The target is an Asp23/Gls24 family envelope stress response protein from Mycoplasmatota, or possibly one domain of it: MNLVEIKEIIDNAISSIAGIVEITPLEAENNVDFENTGLIVKTNPKHEDLIDITIGLVIMNNISAKNIVEEIHQIVTYYLAQKSLSLGSLTIYIKGIK

The starting binder is an antibody Fv: VH: EVKLEESGGGLVQPGGSMKLSCVASGFKFGDSVMNWVRQSPEKGLEWVAEIRSKSNNYGTHYAESVKGRFTISRDDSKSSVYLQMNNLRPEDTGIYYCTRTEARALRYWGQGTLVTVSA VL: DIVLTQSPASLAVSLGQRATISCRASESLKLSYYNMLNWFQQKPGQPPKLLIYSASYLASGVPARFSGSGSGTDFSLNIHPMEEDDIAMYFCQQSRKYPDTFGGGTKLEIK

The predicted pose of the binder on its target:
């Protein structure tokens, strides 16, 4: 399983969640979002089946950030499990509210 | 059924070299993370080396005690993993197991092959 | 390197009773939602056999009388009820950091 395929699965899953306005690029000072997509997917340094995910989001006004994070966690965990993978860390930056 | 079978062990003098082989069956070998683990009465179980899957560029990791002397490698077309051991020392004596990682644990083990480094 | 200390070194338990083996790590084994501590059984002349992975998950084909618990640095393997087939050496192993390391083992016998 390559990281590109996993990234596409996660991107598609996130696009289905109500309350997300956009996925937005992460800060350039970290130098980890090379494609400026706002979605970083990495394998854990030691365990290949453990996937670390970082997402930059802009969410709708009057939407619970906690509920968005929980929904992302559930959907991502589900799709990873279908590929015999596990969620490692999930880091979500709320970059804005509209 | 997952099977791992080691071979290539034997008696060798200190400073000598030996190459161990492990032939695998019963799973998609190219997706596997493979290891060598050794066991001796004096030091117990010791992890020796790891080689990662093709999708992780066959990355390797070694125990400090063998770094620079041992090389783990694989040939996916033969479903095999190898351990080249150079400059062997008496403390390298033990039973060497080929193992496959699954669910972040050393899930599957071969029967082991005995390596004796005798001065 | 992470040092794993098992206790006791040897344990005798009556048939049908509970056997408890402890493993203490020199630093936390927690990684995200997982504790990277595994338990193995080894009988004479055989390779180790995985019993428990990630502290508490039962490996496929392992009887339900085996269970694992604990988090962080303190972990336990429980066997209940004790059966003759359980006479073996037991090892904990951590996979949190390179190098993987193993406990010194616990010999389990029938009293």
């Amino acid at each position: 399983m390559n990281l590109v395929e996993i990234k596409e699965i996660i991107d598609n899953a996130i696009s289905s969640i109500a309350g997300i306005v956009e996925i937005t690029p992460l800060e350039a000072e970290n130098n980890v979002d090379f494609e400026n997509t706002g979605l970083i997917v990495k394998t854990n340094p030691k365990h290949e089946d453990l996937i670390d995910i970082t997402i930059g989001l802009v969410i709708m006004n009057n939407i619970s950030a906690k509920n968005i994070v929980e929904e992302i966690h559930q959907i991502v965990t589900y799709y990873l499990a279908q590929k015999s993978l596990s969620l490692g860390s999930l880091t979500i930056y709320i970059k804005g509210i509209k | 059924e997952v099977k791992l079978e080691e071979s290539g062990g034997g008696l060798v003098q200190p400073g000598g070299s030996m190459k161990l082989s492990c032939v695998a069956s019963g799973f998609k070998f190219g997706d596997s993370v493979m290891n060598w683990v050794r066991q001796s009465p004096e030091k117990g179980l010791e992890w020796v080396a790891e080689i990662r899957s093709k999708s992780n560029n066959y990355g390797t990791h070694y125990a400090e005690s063998v770094k620079g002397r041992f090389t783990i490698s694989r040939d996916d077309s033969k479903s095999s993993v190898y351990l080249q051991m150079n400059n062997l020392r008496p403390e390298d004596t033990g039973i060497y197991y080929c193992t496959r990682t699954e669910a972040r644990a050393l899930r599957y083990w071969g029967q082991g092959t005995l390596v004796t480094v005798s001065a | 390197d992470i040092v794993l200390t098992q206790s006791p070194a040897s344990l005798a338990v009556s048939l049908g009773q509970r056997a408890t083996i402890s493993c203490r790590a020199s630093e936390s084994l927690k990684l995200s939602y997982y504790n990277m501590l595994n338990w193995f059984q080894q009988k004479p002349g055989q390779p180790p056999k995985l019993l428990i992975y990630s502290a508490s998950y039962l490996a496929s084909g392992v009887p339900a009388r085996f269970s694992g618990s604990g988090s962080g640095t303190d972990f336990s393997l429980n066997i209940h009820p004790m059966e003759e087939d359980d006479i073996a050496m037991y090892f904990c192993q951590q996979s949190r950091k390179y190098p993987d390391t193993f406990g010194g083992g616990t010999k389990l016998e029938i009293k």

The site centres on the target loop from N44 to D49. Its K46 lies against VL Y98 and forms a salt bridge with VL D100, E48 takes hydrogen bonds from VH S53 and VH N56, and D49 pairs with VH R104. Antibody residues are marked VH or VL and numbered sequentially along each chain; unmarked residues are the target's. All structures and outcomes here are computed, and none is measured. The best design so far, initially the starting Fv, is the template for each set of replacements.

With VH S53K, VH N56K and VL Y98L applied, binding is presumably reduced, and the complex cannot be modelled reliably. Lysines complement E48 in charge but may be too long to reproduce the hydrogen bonds of serine and asparagine. Leucine also removes the ring beside K46.

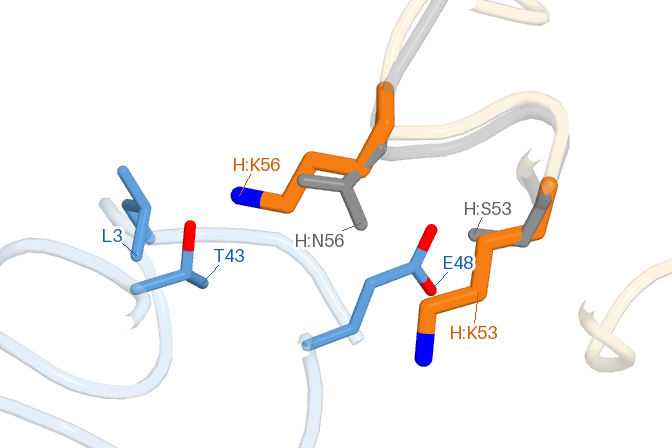
VH N56K and VH S53K, overlaid on the template's pose near L3, T43 and E48, with old side chains gray, new ones orange and target residues blue. The close-ups each come from a single predicted structure, whose polar contacts are dashed; the description keeps to bonds found in a majority of the models.

Once VH S53R and VL Y98D are made, the predicted interaction is undermined, and no dependable pose emerges. Both offer a charge opposite to their target neighbour's, yet this apparently cannot substitute for a compact hydrogen-bond donor at E48 and an aromatic face against K46.

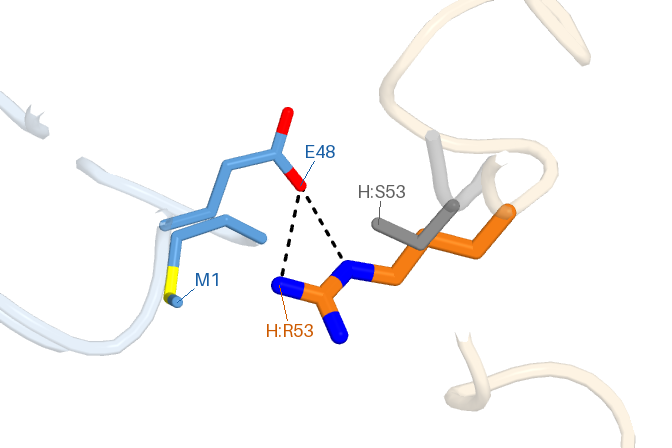
VH S53R with M1 and E48.

With VL Y33L and VL Y98G installed, the Fv is expected to be an inferior binder, its placement uncertain. Leucine cannot make the hydrogen bond from VL Y33 to H73, and glycine leaves no side chain to support K46. Either loss could contribute.

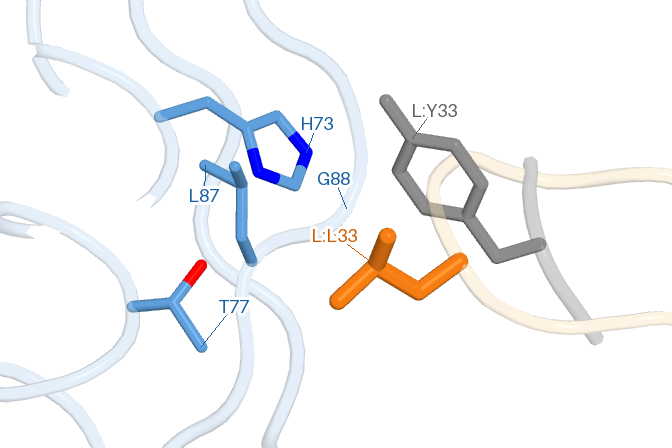
VL Y33L with H73, T77, L87 and G88.

With VH R52K, VH S55F and VH N56T applied, binding is presumably enhanced. All three lie in CDR-H2. The serine only grazed M1, whereas phenylalanine packs against N2, L3, I6, T43 and E48, plausibly burying nonpolar surface. Threonine keeps the hydrogen bond to E48 and adds packing on T43. Lysine retains arginine's bond to the K46 backbone but gives up the bond to P45 and the packing on K46 and E48. This design becomes the template.

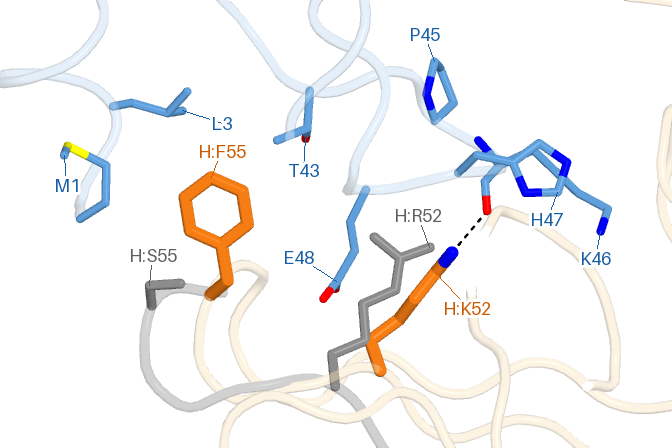
VH R52K and VH S55F with M1, L3, T43 and P45 to E48.

Once VH K52Q and VL Y33L are made, the computed interaction is severely undermined, leaving no credible pose. Glutamine removes the charge from the group that bonds to the K46 backbone, while leucine again forfeits the hydrogen bond to H73.

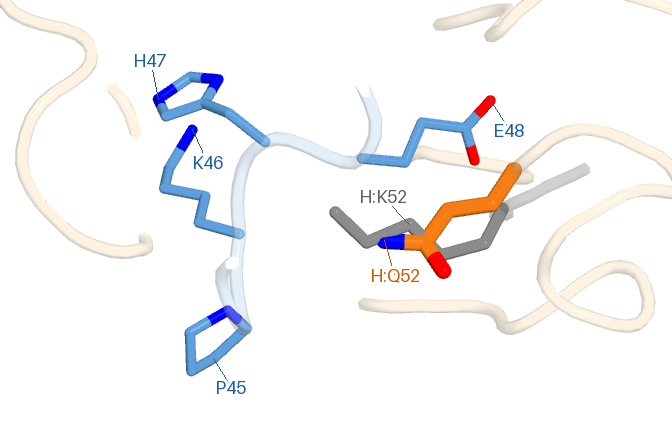
VH K52Q with P45, K46, H47 and E48.

With VH E50R, VH R104P and VL R96N installed, the model indicates a far inferior binder with no settled orientation. VH R104 pairs with D49 and packs along H47 and L50; proline lacks that charge and reach and may distort CDR-H3. The other two positions merely brush K46, although VH E50R puts a positive charge near that lysine.

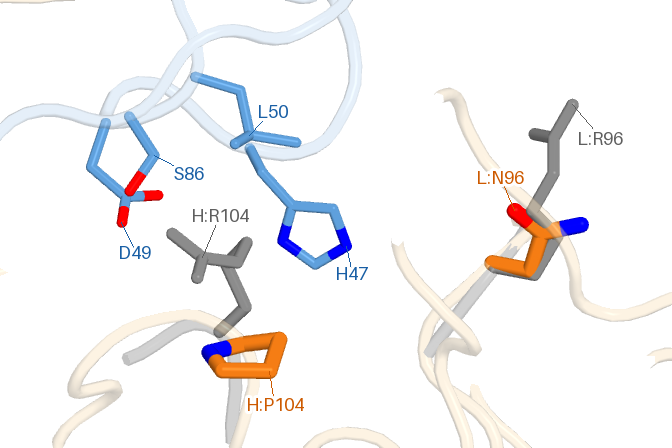
VL R96N and VH R104P, overlaid on the template's pose near H47, D49, L50 and S86.

With VH K52Y and VL Y33H applied, binding is presumably much reduced, and the pose is unresolved. A rigid, neutral tyrosine may be unable to address the K46 backbone as lysine does. Histidine changes the ring facing H73, and its share of the loss is unknown.

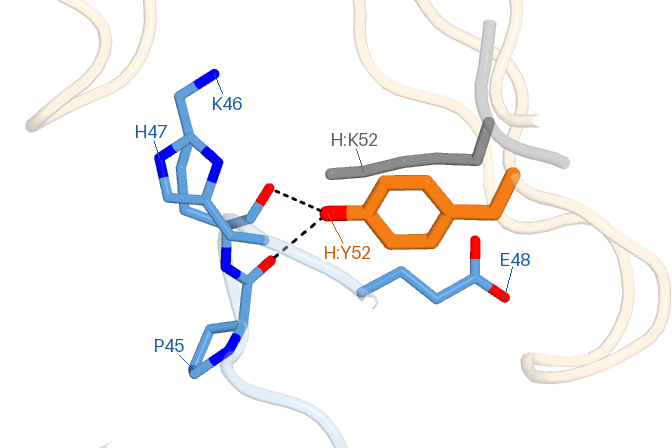
VH K52Y with P45, K46, H47 and E48.

Once VH F55S, VH T56S and VL Y98F are made, the modelled interaction is weakened. VH S55 packs on M1 and bonds to its backbone, but the ring's broad contact is gone. VH S56 still bonds to E48 while losing threonine's packing. Since VL F98 continues to lie against K46, the smaller VH side chains are the likelier cause.

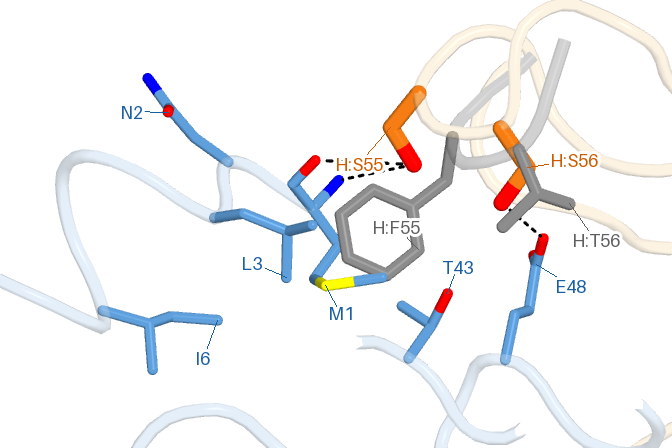
VH F55S and VH T56S with M1, N2, L3, I6, T43 and E48.

With VL L31D and VL Y33E installed, the Fv is predicted to be a superior binder. Aspartate exchanges leucine's packing on L50 for a hydrogen bond to N44, whose amide suits a carboxylate partner. Glutamate hardly reaches H73, so the tyrosine's bond there appears dispensable in this combination. Both replacements pass into the template.

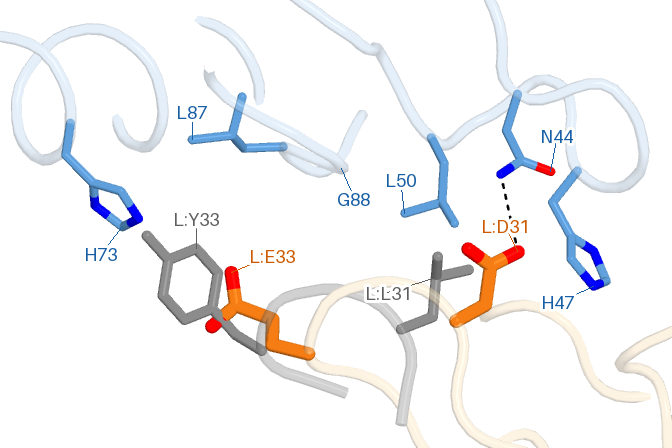
VL L31D and VL Y33E with N44, H47, L50, H73, L87 and G88.

With VH V33Y, VL Y34W and VL Y98P applied, binding is presumably far weaker, and no trustworthy complex forms. Tyrosine may crowd E48 where valine fits. Tryptophan lacks the hydroxyl of VL Y34, a residue that bonds to the L87 backbone and packs on L50, and proline takes the ring away from K46.

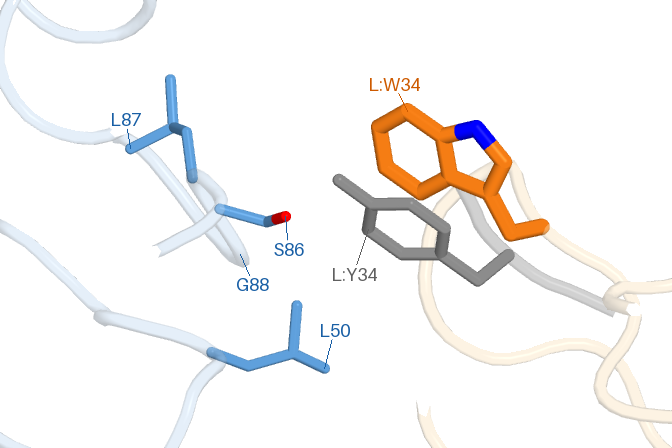
VL Y34W, overlaid on the template's pose near L50, S86, L87 and G88.

Once VH K52M and VL S32G are made, the predicted interaction is badly undermined and the binder's position is indeterminate. Methionine resembles lysine in shape but cannot donate a hydrogen bond to K46. Glycine removes the side chain beside G88 and may loosen CDR-L1. Every uncharged substitute at VH 52 has accompanied a large loss, though always alongside another replacement.

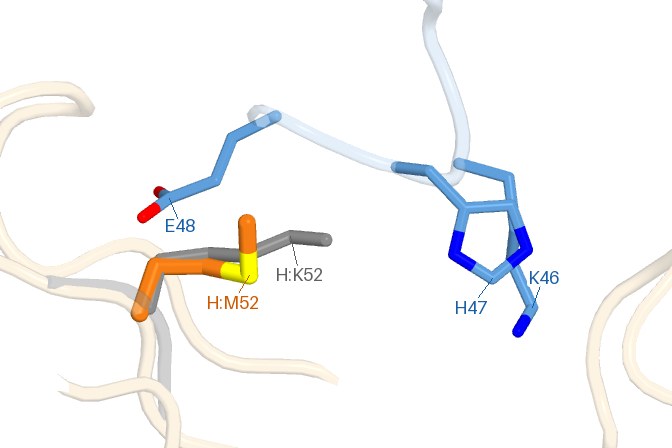
VH K52M, overlaid on the template's pose near K46, H47 and E48.

With VH S53A and VL S32R installed, the Fv is computed to be a much poorer binder. Arginine trades contact with G88 for a salt bridge to D52, but alanine loses both of serine's hydrogen bonds to E48, including the backbone one. VH T56 also stops packing on T43, and VH R104 on D49. A peripheral ion pair seems unable to repay a loosened hold on the central loop.

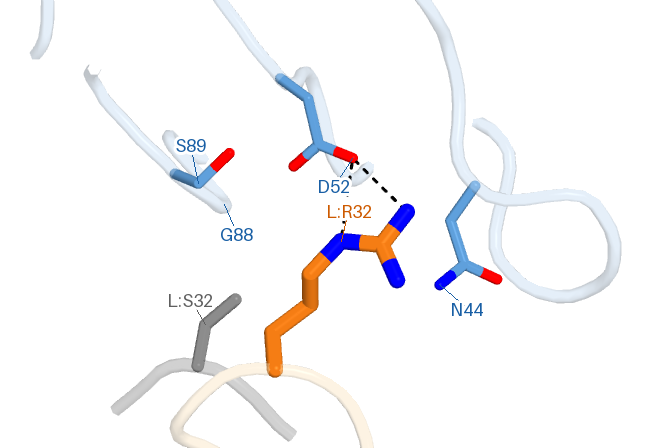
VL S32R with N44, D52, G88 and S89.

With VL R96D and VL K97Y applied, binding is presumably sharply reduced, with no reliable pose. Both original residues only skim K46, so direct contacts do not explain the loss. Removing two positive charges may instead disturb CDR-L3.

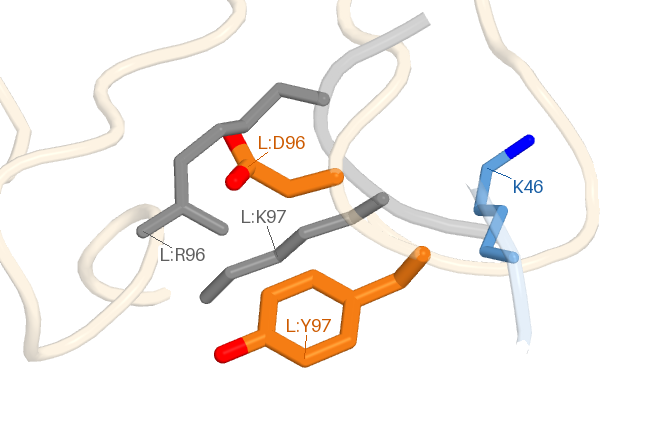
VL R96D and VL K97Y with K46.

Once VH F55L and VL Y34Q are made, the modelled interaction is roughly preserved. Leucine keeps only N2 and E48 among the ring's neighbours, while glutamine loses the bond to L87 and scarcely meets L50. VH K52 gains packing on E48 as VH T56 loses it. The contacts do not explain why so little changes, and the template stays.

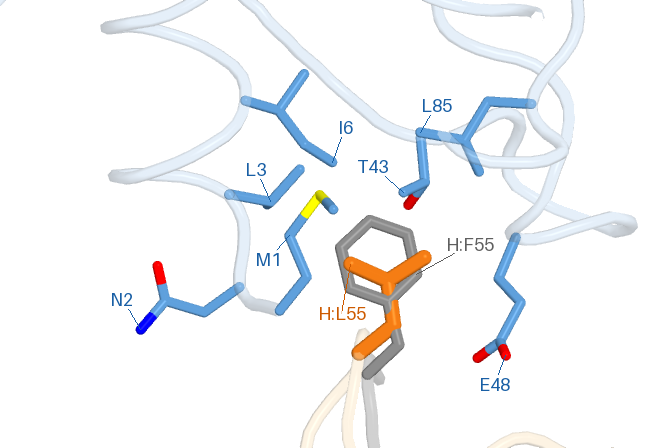
VH F55L with M1, N2, L3, I6, T43, E48 and L85.

With VH G30S and VL S95L installed, the Fv is expected to be a superior binder. Neither residue at VH 30 holds a steady target contact. VL L95 keeps the backbone hydrogen bond to H47 but loses the one to K46, and VL S32 leaves G88. The gain is not evident from these contacts and may reflect the shape of the binder's loops. Both replacements are kept.

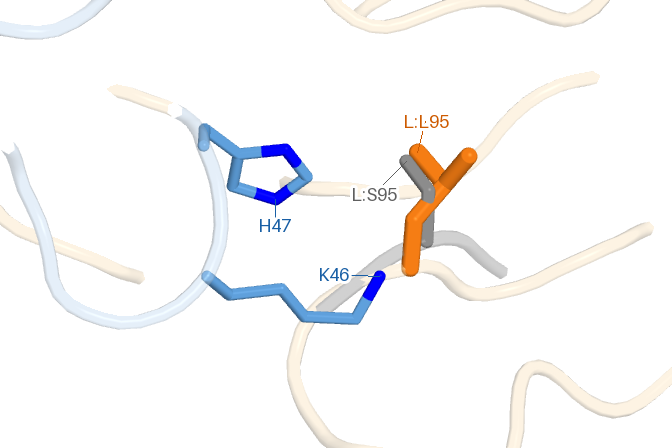
VL S95L with K46 and H47.

This design is the best overall, carrying VH G30S, R52K, S55F and N56T with VL L31D, Y33E and S95L. It is predicted to bind far better than the starting Fv, with moderate confidence in the interface.

Its sequence is: VH: EVKLEESGGGLVQPGGSMKLSCVASGFKFSDSVMNWVRQSPEKGLEWVAEIKSKFTNYGTHYAESVKGRFTISRDDSKSSVYLQMNNLRPEDTGIYYCTRTEARALRYWGQGTLVTVSA VL: DIVLTQSPASLAVSLGQRATISCRASESLKDSEYNMLNWFQQKPGQPPKLLIYSASYLASGVPARFSGSGSGTDFSLNIHPMEEDDIAMYFCQQLRKYPDTFGGGTKLEIK

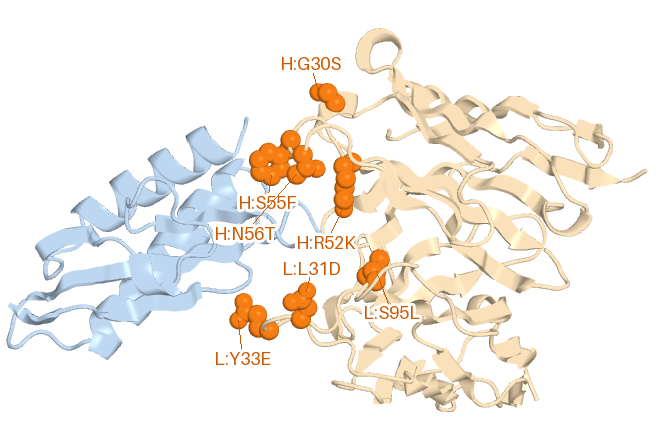
The final complex, with the target pale blue, the binder pale orange and side chains that differ from the start as orange spheres.

The predictions favor a binder that grips the loop from K46 to D49. E48 calls for small hydrogen-bonding side chains, VH S53 and VH T56, with compact VH V33 alongside. K46 is served by positively charged VH K52 at its backbone, and by an aromatic ring at VL 98 and acidic VL D100. VH R104 supplies the charge for D49, while VL M36 and the backbone of VL L95 hold H47. Around this core, the favored designs place a large hydrophobic residue at VH 55, against the target's N-terminus and T43, and an aspartate at VL 31 facing N44.

Because replacements always came in groups, individual preferences remain inferences. The computed results argue against long basic residues or alanine at VH 53, neutral residues at VH 52, proline at VH 104, loss of the VL 98 ring, and removal of the basic pair at VL 96 and 97.